The target is a DUF1797 family protein from Bacillaceae: MSKVYLEKMLKDLSFYSEVEITHTFSKNKRPLVTVDCYKNTYKLTFIANKNTEIYDNIEDAATAIHNVLNGTLEESTN

The starting antibody Fv, numbered sequentially along each chain, is: VH: EVQLVQSGAEVKKPGESLRISCKGSGYTFTESFISWVRQMPGKGLEWMGRIFPGLDAANYSPSFQGHVTLSADKSISTAYLQWSSLKASDTAIYYCARNHLELGSAMDSWGQGTLVTVSS VL: DIQMTQSPSSLSASVGDRVTITCRASQSIKNRLNWYQQKPGKAPKLLIYAASNLHSGVPSRFSGRLSGTDFTLTISSLQPEDFATYYCQQSYRSTWTFGQGTKVEIK

This is the structural model for those sequences.
Amino acid sequence: MSKVYLEKMLKDLSFYSEVEITHTFSKNKRPLVTVDCYKNTYKLTFIANKNTEIYDNIEDAATAIHNVLNGTLEESTN
Amino acid sequence: EVQLVQSGAEVKKPGESLRISCKGSGYTFTESFISWVRQMPGKGLEWMGRIFPGLDAANYSPSFQGHVTLSADKSISTAYLQWSSLKASDTAIYYCARNHLELGSAMDSWGQGTLVTVSS
Amino acid sequence: DIQMTQSPSSLSASVGDRVTITCRASQSIKNRLNWYQQKPGKAPKLLIYAASNLHSGVPSRFSGRLSGTDFTLTISSLQPEDFATYYCQQSYRSTWTFGQGTKVEIK
């Protein structure tokens, strides 16, 4: 999943900034990161270790998601 | 008008716990970050971490990770900075500041500061 | 961890002088840099956000510039009320840092 596509998805989610929205990103049917969006703020929960990070902009949030999805390299396998 | 009002000065001993508070008004508390900033006597500003009450989530500076806890009570628009075990090196002024998302998360409103004195 | 190297650590200048304070980031932070003023015994005050945008109510003699990882705060004509310590602060990604500060003294 490209970073540009992730940015577009997060932009679409942030359009509904008046409500909390949750989305889970998966690779090979394995969930990797959950994103909670509220008021143009993005909370990432990394499923493997349950760590959280919070970002105040789309670009940084998308970069973090992209790195997790590609950081499971050899990415075409699971 | 945005206001951040902090709890009063504290005098503590090493090993004691402490929680100081920052009450926000004049804005929607759940829609902005609150940062905590330390200033040791005669020293510069140090960013400790931030909390976003709307998602109940915090980030910490690596220097403070595991030493302090950030929390918030949305029902009373109050953020907290907490130590489970104070050290003498925790003697400082502690500021809370509202981060304004539309200003690149700059700290555009600051509390008056809370002096914490930890003496052995 | 992003280090902000602020220089000089202190300076003395006369009223009317042009003053320039520099911060250098250890890596790209885009325009995610803010400038604050702190007077003795007071909380810091926001001057400039996003490298170059003047905060509401801040005099126009203050300005900010960005070139790569070098950021400057300029006071075009120093006034007596500008005696203070100035801090840069990067707001890039999730872990933020302040510069060490620059103390400006009026001769």
């Amino acid at each position: 999943m490209s970073k540009v596509y992730l940015e577009k998805m997060l932009k679409d989610l942030s359009f509904y900034s008046e409500v909390e929205i949750t989305h889970t990103f998966s690779k090979n049917k394995r969930p990797l990161v959950t994103v909670d969006c509220y008021k143009n703020t993005y909370k990432l929960t990394f499923i493997a270790n349950k760590n959280t990070e919070i970002y105040d902009n789309i670009e940084d949030a998308a970069t973090a998601i992209h790195n997790v999805l590609n950081g499971t390299l050899e990415e075409s396998t699971n | 008008e945005v206001q951040l009002v902090q709890s009063g000065a504290e005098v503590k001993k090493p090993g004691e716990s402490l929680r100081i508070s920052c009450k926000g008004s004049g804005y929607t508390f759940t829609e902005s970050f609150i940062s905590w900033v330390r200033q040791m006597p005669g020293k510069g500003l140090e960013w400790m971490g931030r909390i976003f009450p709307g998602l109940d989530a915090a980030n910490y500076s690596p220097s403070f990770q595991g030493h302090v806890t950030l929390s918030a009570d949305k029902s009373i628009s109050t953020a907290y900075l907490q130590w489970s075990s104070l050290k003498a090196s925790d003697t400082a002024i502690y500021y809370c500041a509202r981060n304004h998302l539309e200003l690149g998360s700059a700290m555009d409103s600051w509390g008056q500061g809370t002096l914490v004195t930890v003496s052995s | 961890d992003i280090q902000m190297t602020q220089s000089p650590s202190s300076l003395s200048a006369s009223v009317g002088d042009r003053v320039t304070i520099t911060c250098r980031a250890s890596q790209s932070i885009k325009n995610r840099l803010n400038w604050y003023q702190q007077k003795p015994g007071k909380a810091p005050k926001l001057l400039i956000y996003a490298a170059s945008n003047l905060h509401s109510g801040v005099p126009s003699r203050f300005s900010g510039r960005l070139s790569g990882t070098d950021f400057t705060l300029t006071i075009s004509s120093l006034q007596p009320e500008d005696f203070a310590t100035y801090y840069c602060q990067q707001s890039y990604r999730s872990t933020w840092t302040f510069g060490q500060g620059t103390k400006v003294e009026i001769k």

All structures and binding outcomes here are computer predictions, not measurements.

Round 1 tries VH F52L, and the predicted effect is strongly negative. In the starting design, this CDR-H2 phenylalanine rests against target Y38, T41 and I54. Leucine may cover that patch less well, but the variant yields no reliable model in which to check.

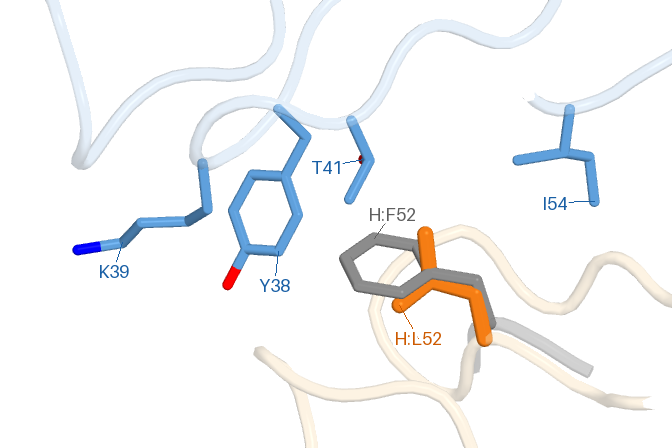
VH F52L near target Y38, T41 and I54, with the old side chain gray, the new one orange and target residues blue. In every panel, a dashed line is a polar contact in that particular model; a bond that most other predictions lack is treated as absent in the text.

In round 2, VH G54E is expected to be a weaker binder. The CDR-H2 glycine only grazes target Y38. The glutamate variant cannot be placed with confidence, so its contacts are unknown.

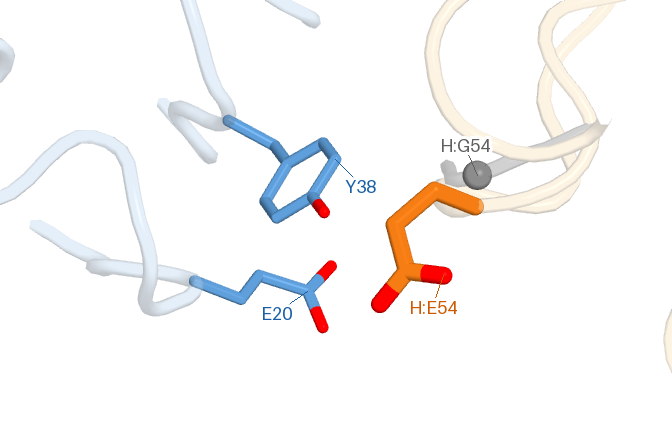
VH G54E beside target E20 and Y38.

VH F33W, in round 3, has a large negative predicted effect. F33 in CDR-H1 lies against target T41, I54 and D56. No dependable complex emerges with tryptophan, whose larger ring system may not fit there.

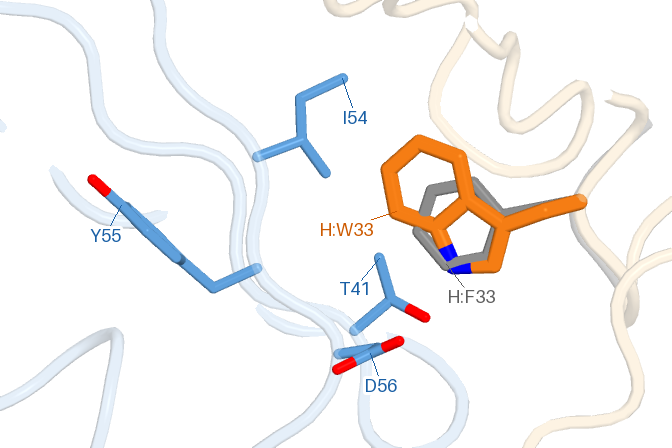
VH F33W with target T41, I54, Y55 and D56.

Round 4 tests VH G54S, which is expected to be a much weaker binder. Even this small replacement for the glycine near target Y38 leaves the binding mode uncertain. Glycine permits backbone angles that other residues disfavor, and the loop may need them.

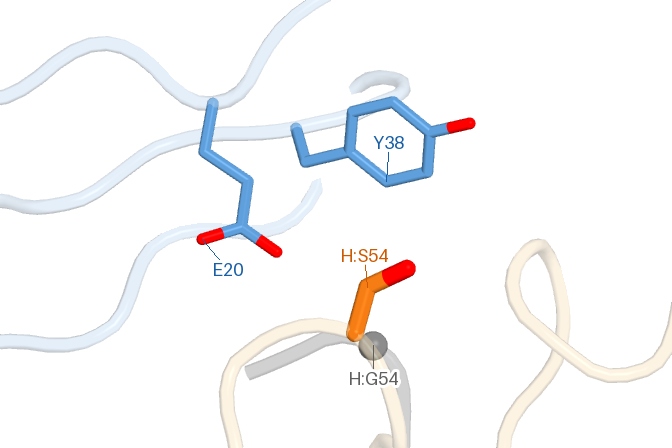
VH G54S near target E20 and Y38.

For round 5, VH F33Y/L55G, the predicted effect is sharply negative. One edit adds a hydroxyl to the F33 ring. The other removes a CDR-H2 side chain that spans target E20, D36, Y38, T41, K43 and I54. Losing that coverage could be costly, but no trustworthy structure results and the edits cannot be judged separately.

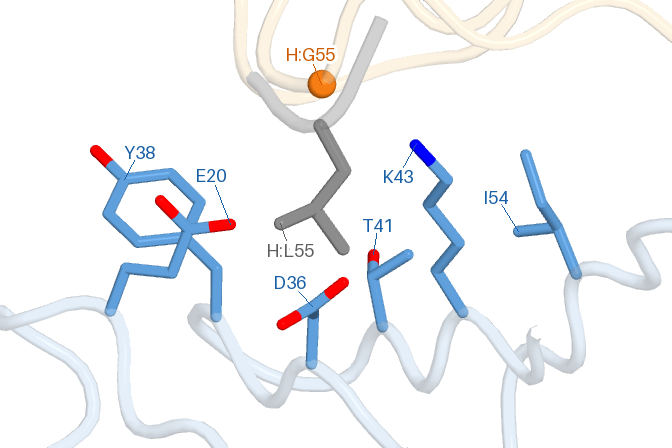
VH L55G with target D36, Y38, T41 and K43.

Round 6 brings VH N59I, expected to be a weaker binder. The CDR-H2 asparagine touches target I54, and isoleucine reaches E53 as well. Although CDR-L3 also gains contacts, VH F33 loses target D56, VH F52 loses target I54, and the VH L55 backbone gives up its hydrogen bond to target K43. The branched side chain may unsettle its neighbors.

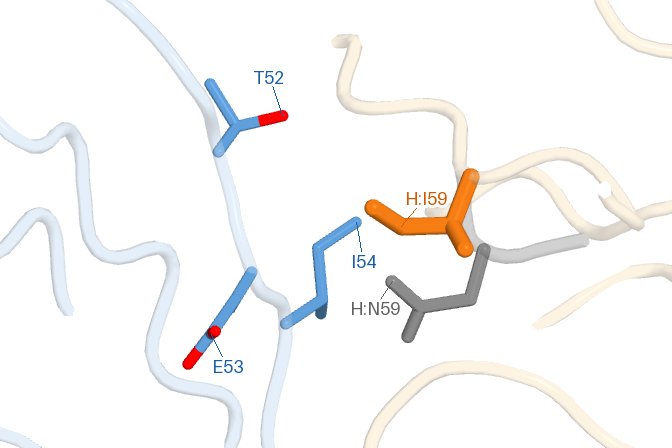
VH N59I alongside target T52, E53 and I54.

With VH G54I in round 7, the predicted effect is strongly negative. Putting a bulky hydrophobic residue near target Y38 gives no credible bound structure, consistent with a loop that prefers glycine.

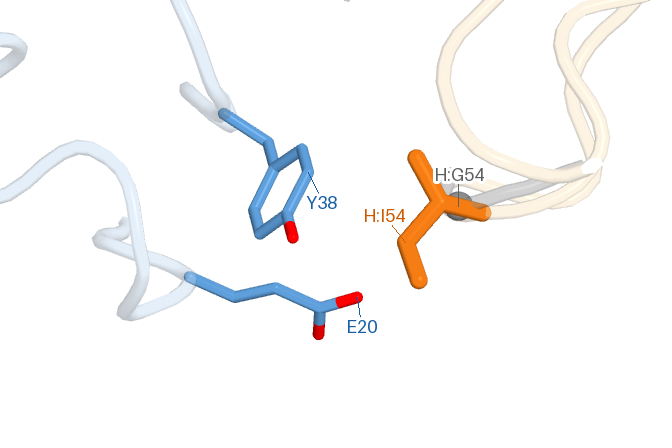
VH G54I next to target E20 and Y38.

Round 8 makes VL S94R, and the predicted effect is positive. The CDR-L3 serine only brushes target I54 and Y55, whereas the longer, positive arginine lies along Y55 and forms a salt bridge with E53. VH R50 also gains a salt bridge to target D56, while VL R93 loses its backbone hydrogen bond to target D60. This design becomes the running best.

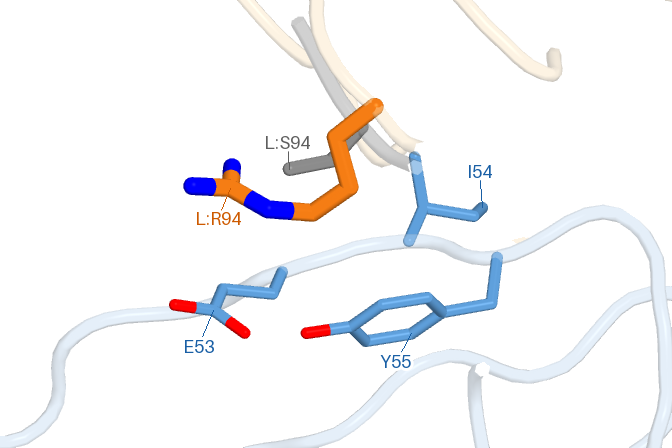
VL S94R with target E53, I54 and Y55.

In round 9, VH R50F leaves predicted binding essentially unchanged. The CDR-H2 arginine hydrogen-bonds to the backbone of target I54 and pairs with D56. Phenylalanine simply leans on I54, from which VH F52 and L55 withdraw. Nonpolar contact may offset the lost polar bonds, and the edit is not kept.

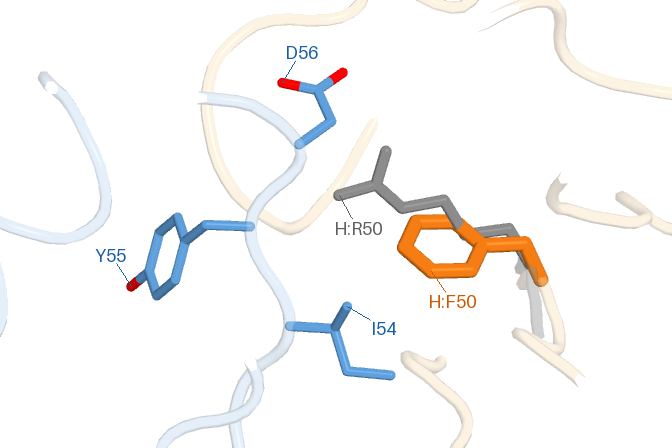
VH R50F near target I54, Y55 and D56.

Round 10 applies VH F52L to the running best, now carrying VL S94R, and the result is expected to be a weaker binder. Leucine keeps target T41 and I54 but misses Y38. Nearby contacts reshuffle, and VH R50 loses its salt bridge to target D56. Leucine seems to replace the ring's packing only partly, with no polar bond to compensate.

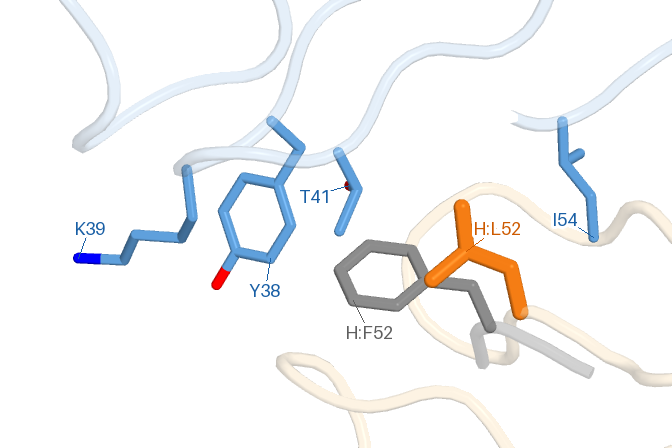
VH F52L among target Y38, T41 and I54.

VL R94N, in round 11, has a neutral predicted effect. Asparagine retains contact with target Y55 but forms no salt bridge to E53. This suggests that reaching Y55 matters more than the charge pair. The running best keeps arginine.

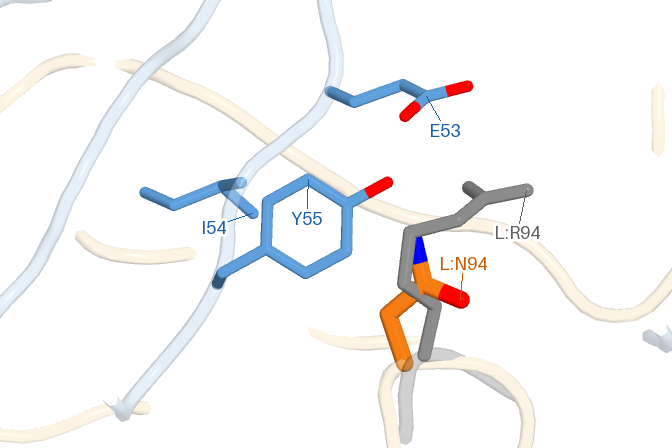
VL R94N beside target E53, I54 and Y55.

Round 12 tries VH G54Y, with a negative predicted effect. Tyrosine turns the glancing contact with target Y38 into real packing. However, VH L55 loses target D36, the VH R50 salt bridge to target D56 breaks, and VL R93 approaches the like-charged target K3. As with the other replacements, giving up glycine may distort the loop.

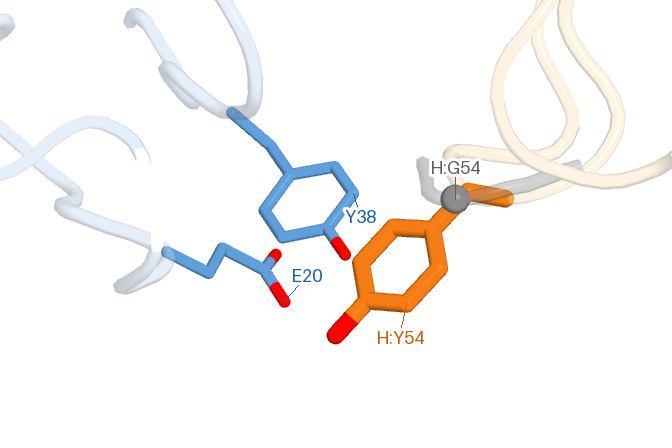
VH G54Y with target E20 and Y38.

In round 13, VH L55H is expected to be a far weaker binder. Histidine keeps most of leucine's contacts, trades target E20 for C37, and adds hydrogen bonds to the backbone and side chain of target T41. These contacts do not explain the drop, though burying a polar ring may cost more than its bonds repay.

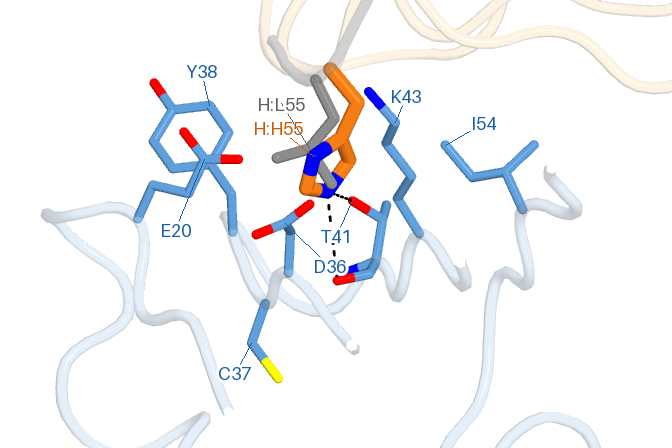
VH L55H amid target D36, C37, Y38, T41 and K43.

Round 14 combines VH R50K/F52N, and this design is expected to be a stronger binder. Lysine keeps the hydrogen bond to the target I54 backbone and lies against that residue, but lacks the D56 salt bridge. Asparagine gives up target Y38, stays on I54 and hydrogen-bonds to T41, which leucine could not do.

Around them, VH F33 reaches target Y55 and VH N59 bonds to the target T52 backbone, while VH L55 shifts from target T41 and I54 to Y42. Well-placed hydrogen bonds may make up for the lost ring, though neither edit can take the credit alone. Both enter the running best.

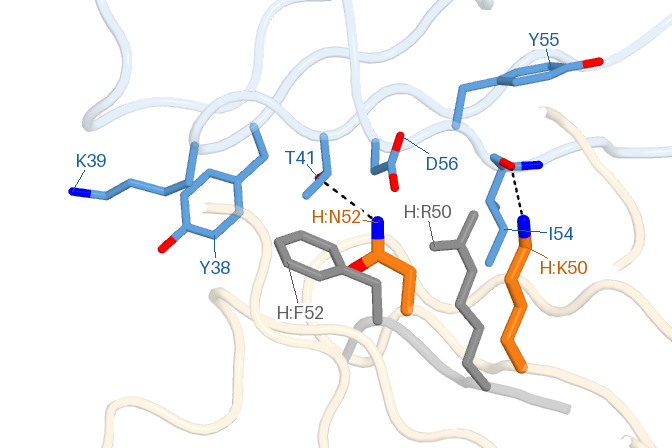
VH R50K/F52N with target Y38, T41, I54 and D56.

For VH L101R in round 15, the predicted effect is positive. The CDR-H3 leucine contacts target T41 and D56, and arginine contacts N40 and D56. A long, positive side chain plausibly suits this polar, acidic spot, although no salt bridge appears.

Elsewhere, VH T30 meets target K39 and VL R93 regains its backbone bond to target D60. The salt bridges from VH E31 to target K39 and from VL R32 to target D56 disappear, as does the VH L55 backbone bond to target K43. The edit joins the running best.

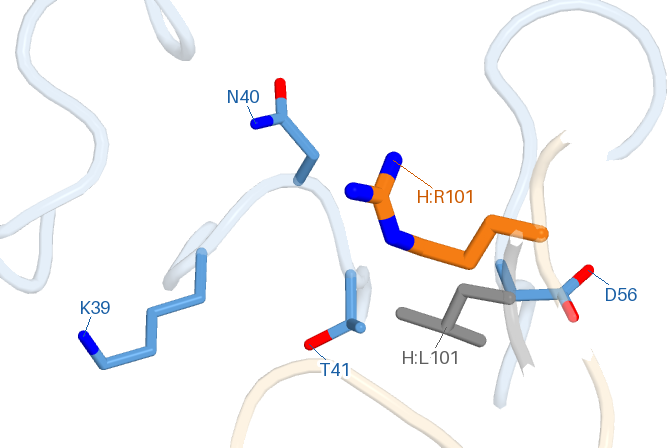
VH L101R near target N40, T41 and D56.

Round 16 tests VL Y92H/R93Y in CDR-L3, expected to give a weaker binder. Position 92 only skims target D60 with either residue. R93 sits against D60 and bonds to it through its own backbone, whereas tyrosine makes only faint contact with target Y55 and D60. Losing that hold is a likely cause, but the edits are not tested apart.

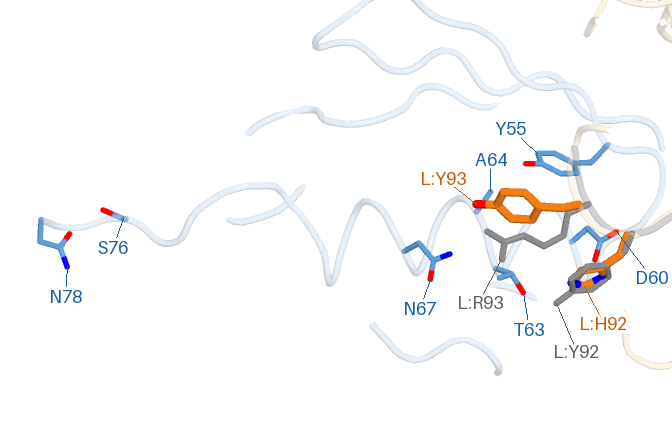
VL Y92H/R93Y with target Y55 and D60.

The best design overall comes from round 15 and carries VH R50K/F52N/L101R and VL S94R. It has a confidently modelled interface and is expected to be a much stronger binder than the starting design.

Its sequence is: VH: EVQLVQSGAEVKKPGESLRISCKGSGYTFTESFISWVRQMPGKGLEWMGKINPGLDAANYSPSFQGHVTLSADKSISTAYLQWSSLKASDTAIYYCARNHRELGSAMDSWGQGTLVTVSS VL: DIQMTQSPSSLSASVGDRVTITCRASQSIKNRLNWYQQKPGKAPKLLIYAASNLHSGVPSRFSGRLSGTDFTLTISSLQPEDFATYYCQQSYRRTWTFGQGTKVEIK

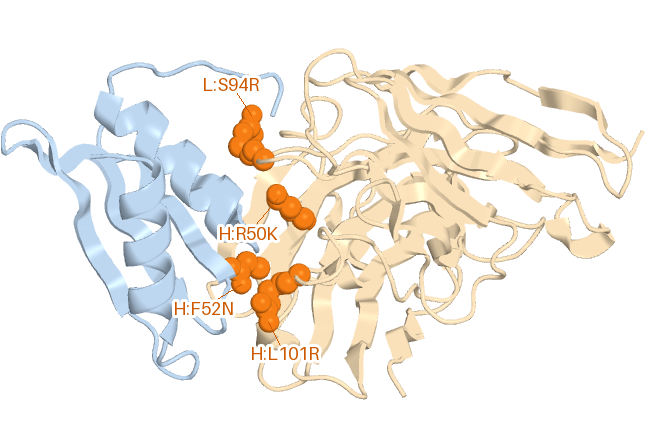
The whole final complex, with the target pale blue, the binder pale orange and the side chains that differ from the start as orange spheres.

The predictions favor a binder that covers the target's strand residues from D36 to K43 and from T52 to Y55, along with the adjoining D56. VH F33 and L55 provide broad packing and are best left as phenylalanine and leucine, with glycine at VH 54. Next to them, lysine at VH 50 and asparagine at VH 52 and 59 supply hydrogen bonds to target T41 and the backbone of T52 and I54.

Toward the target's acidic residues, the models favor mostly positive side chains: VH R101 beside D56, VL K30 at E59, and VL R32 and R93 at D60. VH S105 adds a hydrogen bond to target D56. At VL 94, arginine and asparagine do about equally well, so charge appears optional there.

The edits to avoid, by these predictions, are replacing VH G54 or putting tryptophan at VH 33, leucine at VH 52, histidine at VH 55 or isoleucine at VH 59. The pairs VH F33Y/L55G and VL Y92H/R93Y are also disfavored. Added contacts alone do not ensure stronger predicted binding, so each edit should be weighed with its effect on neighboring residues.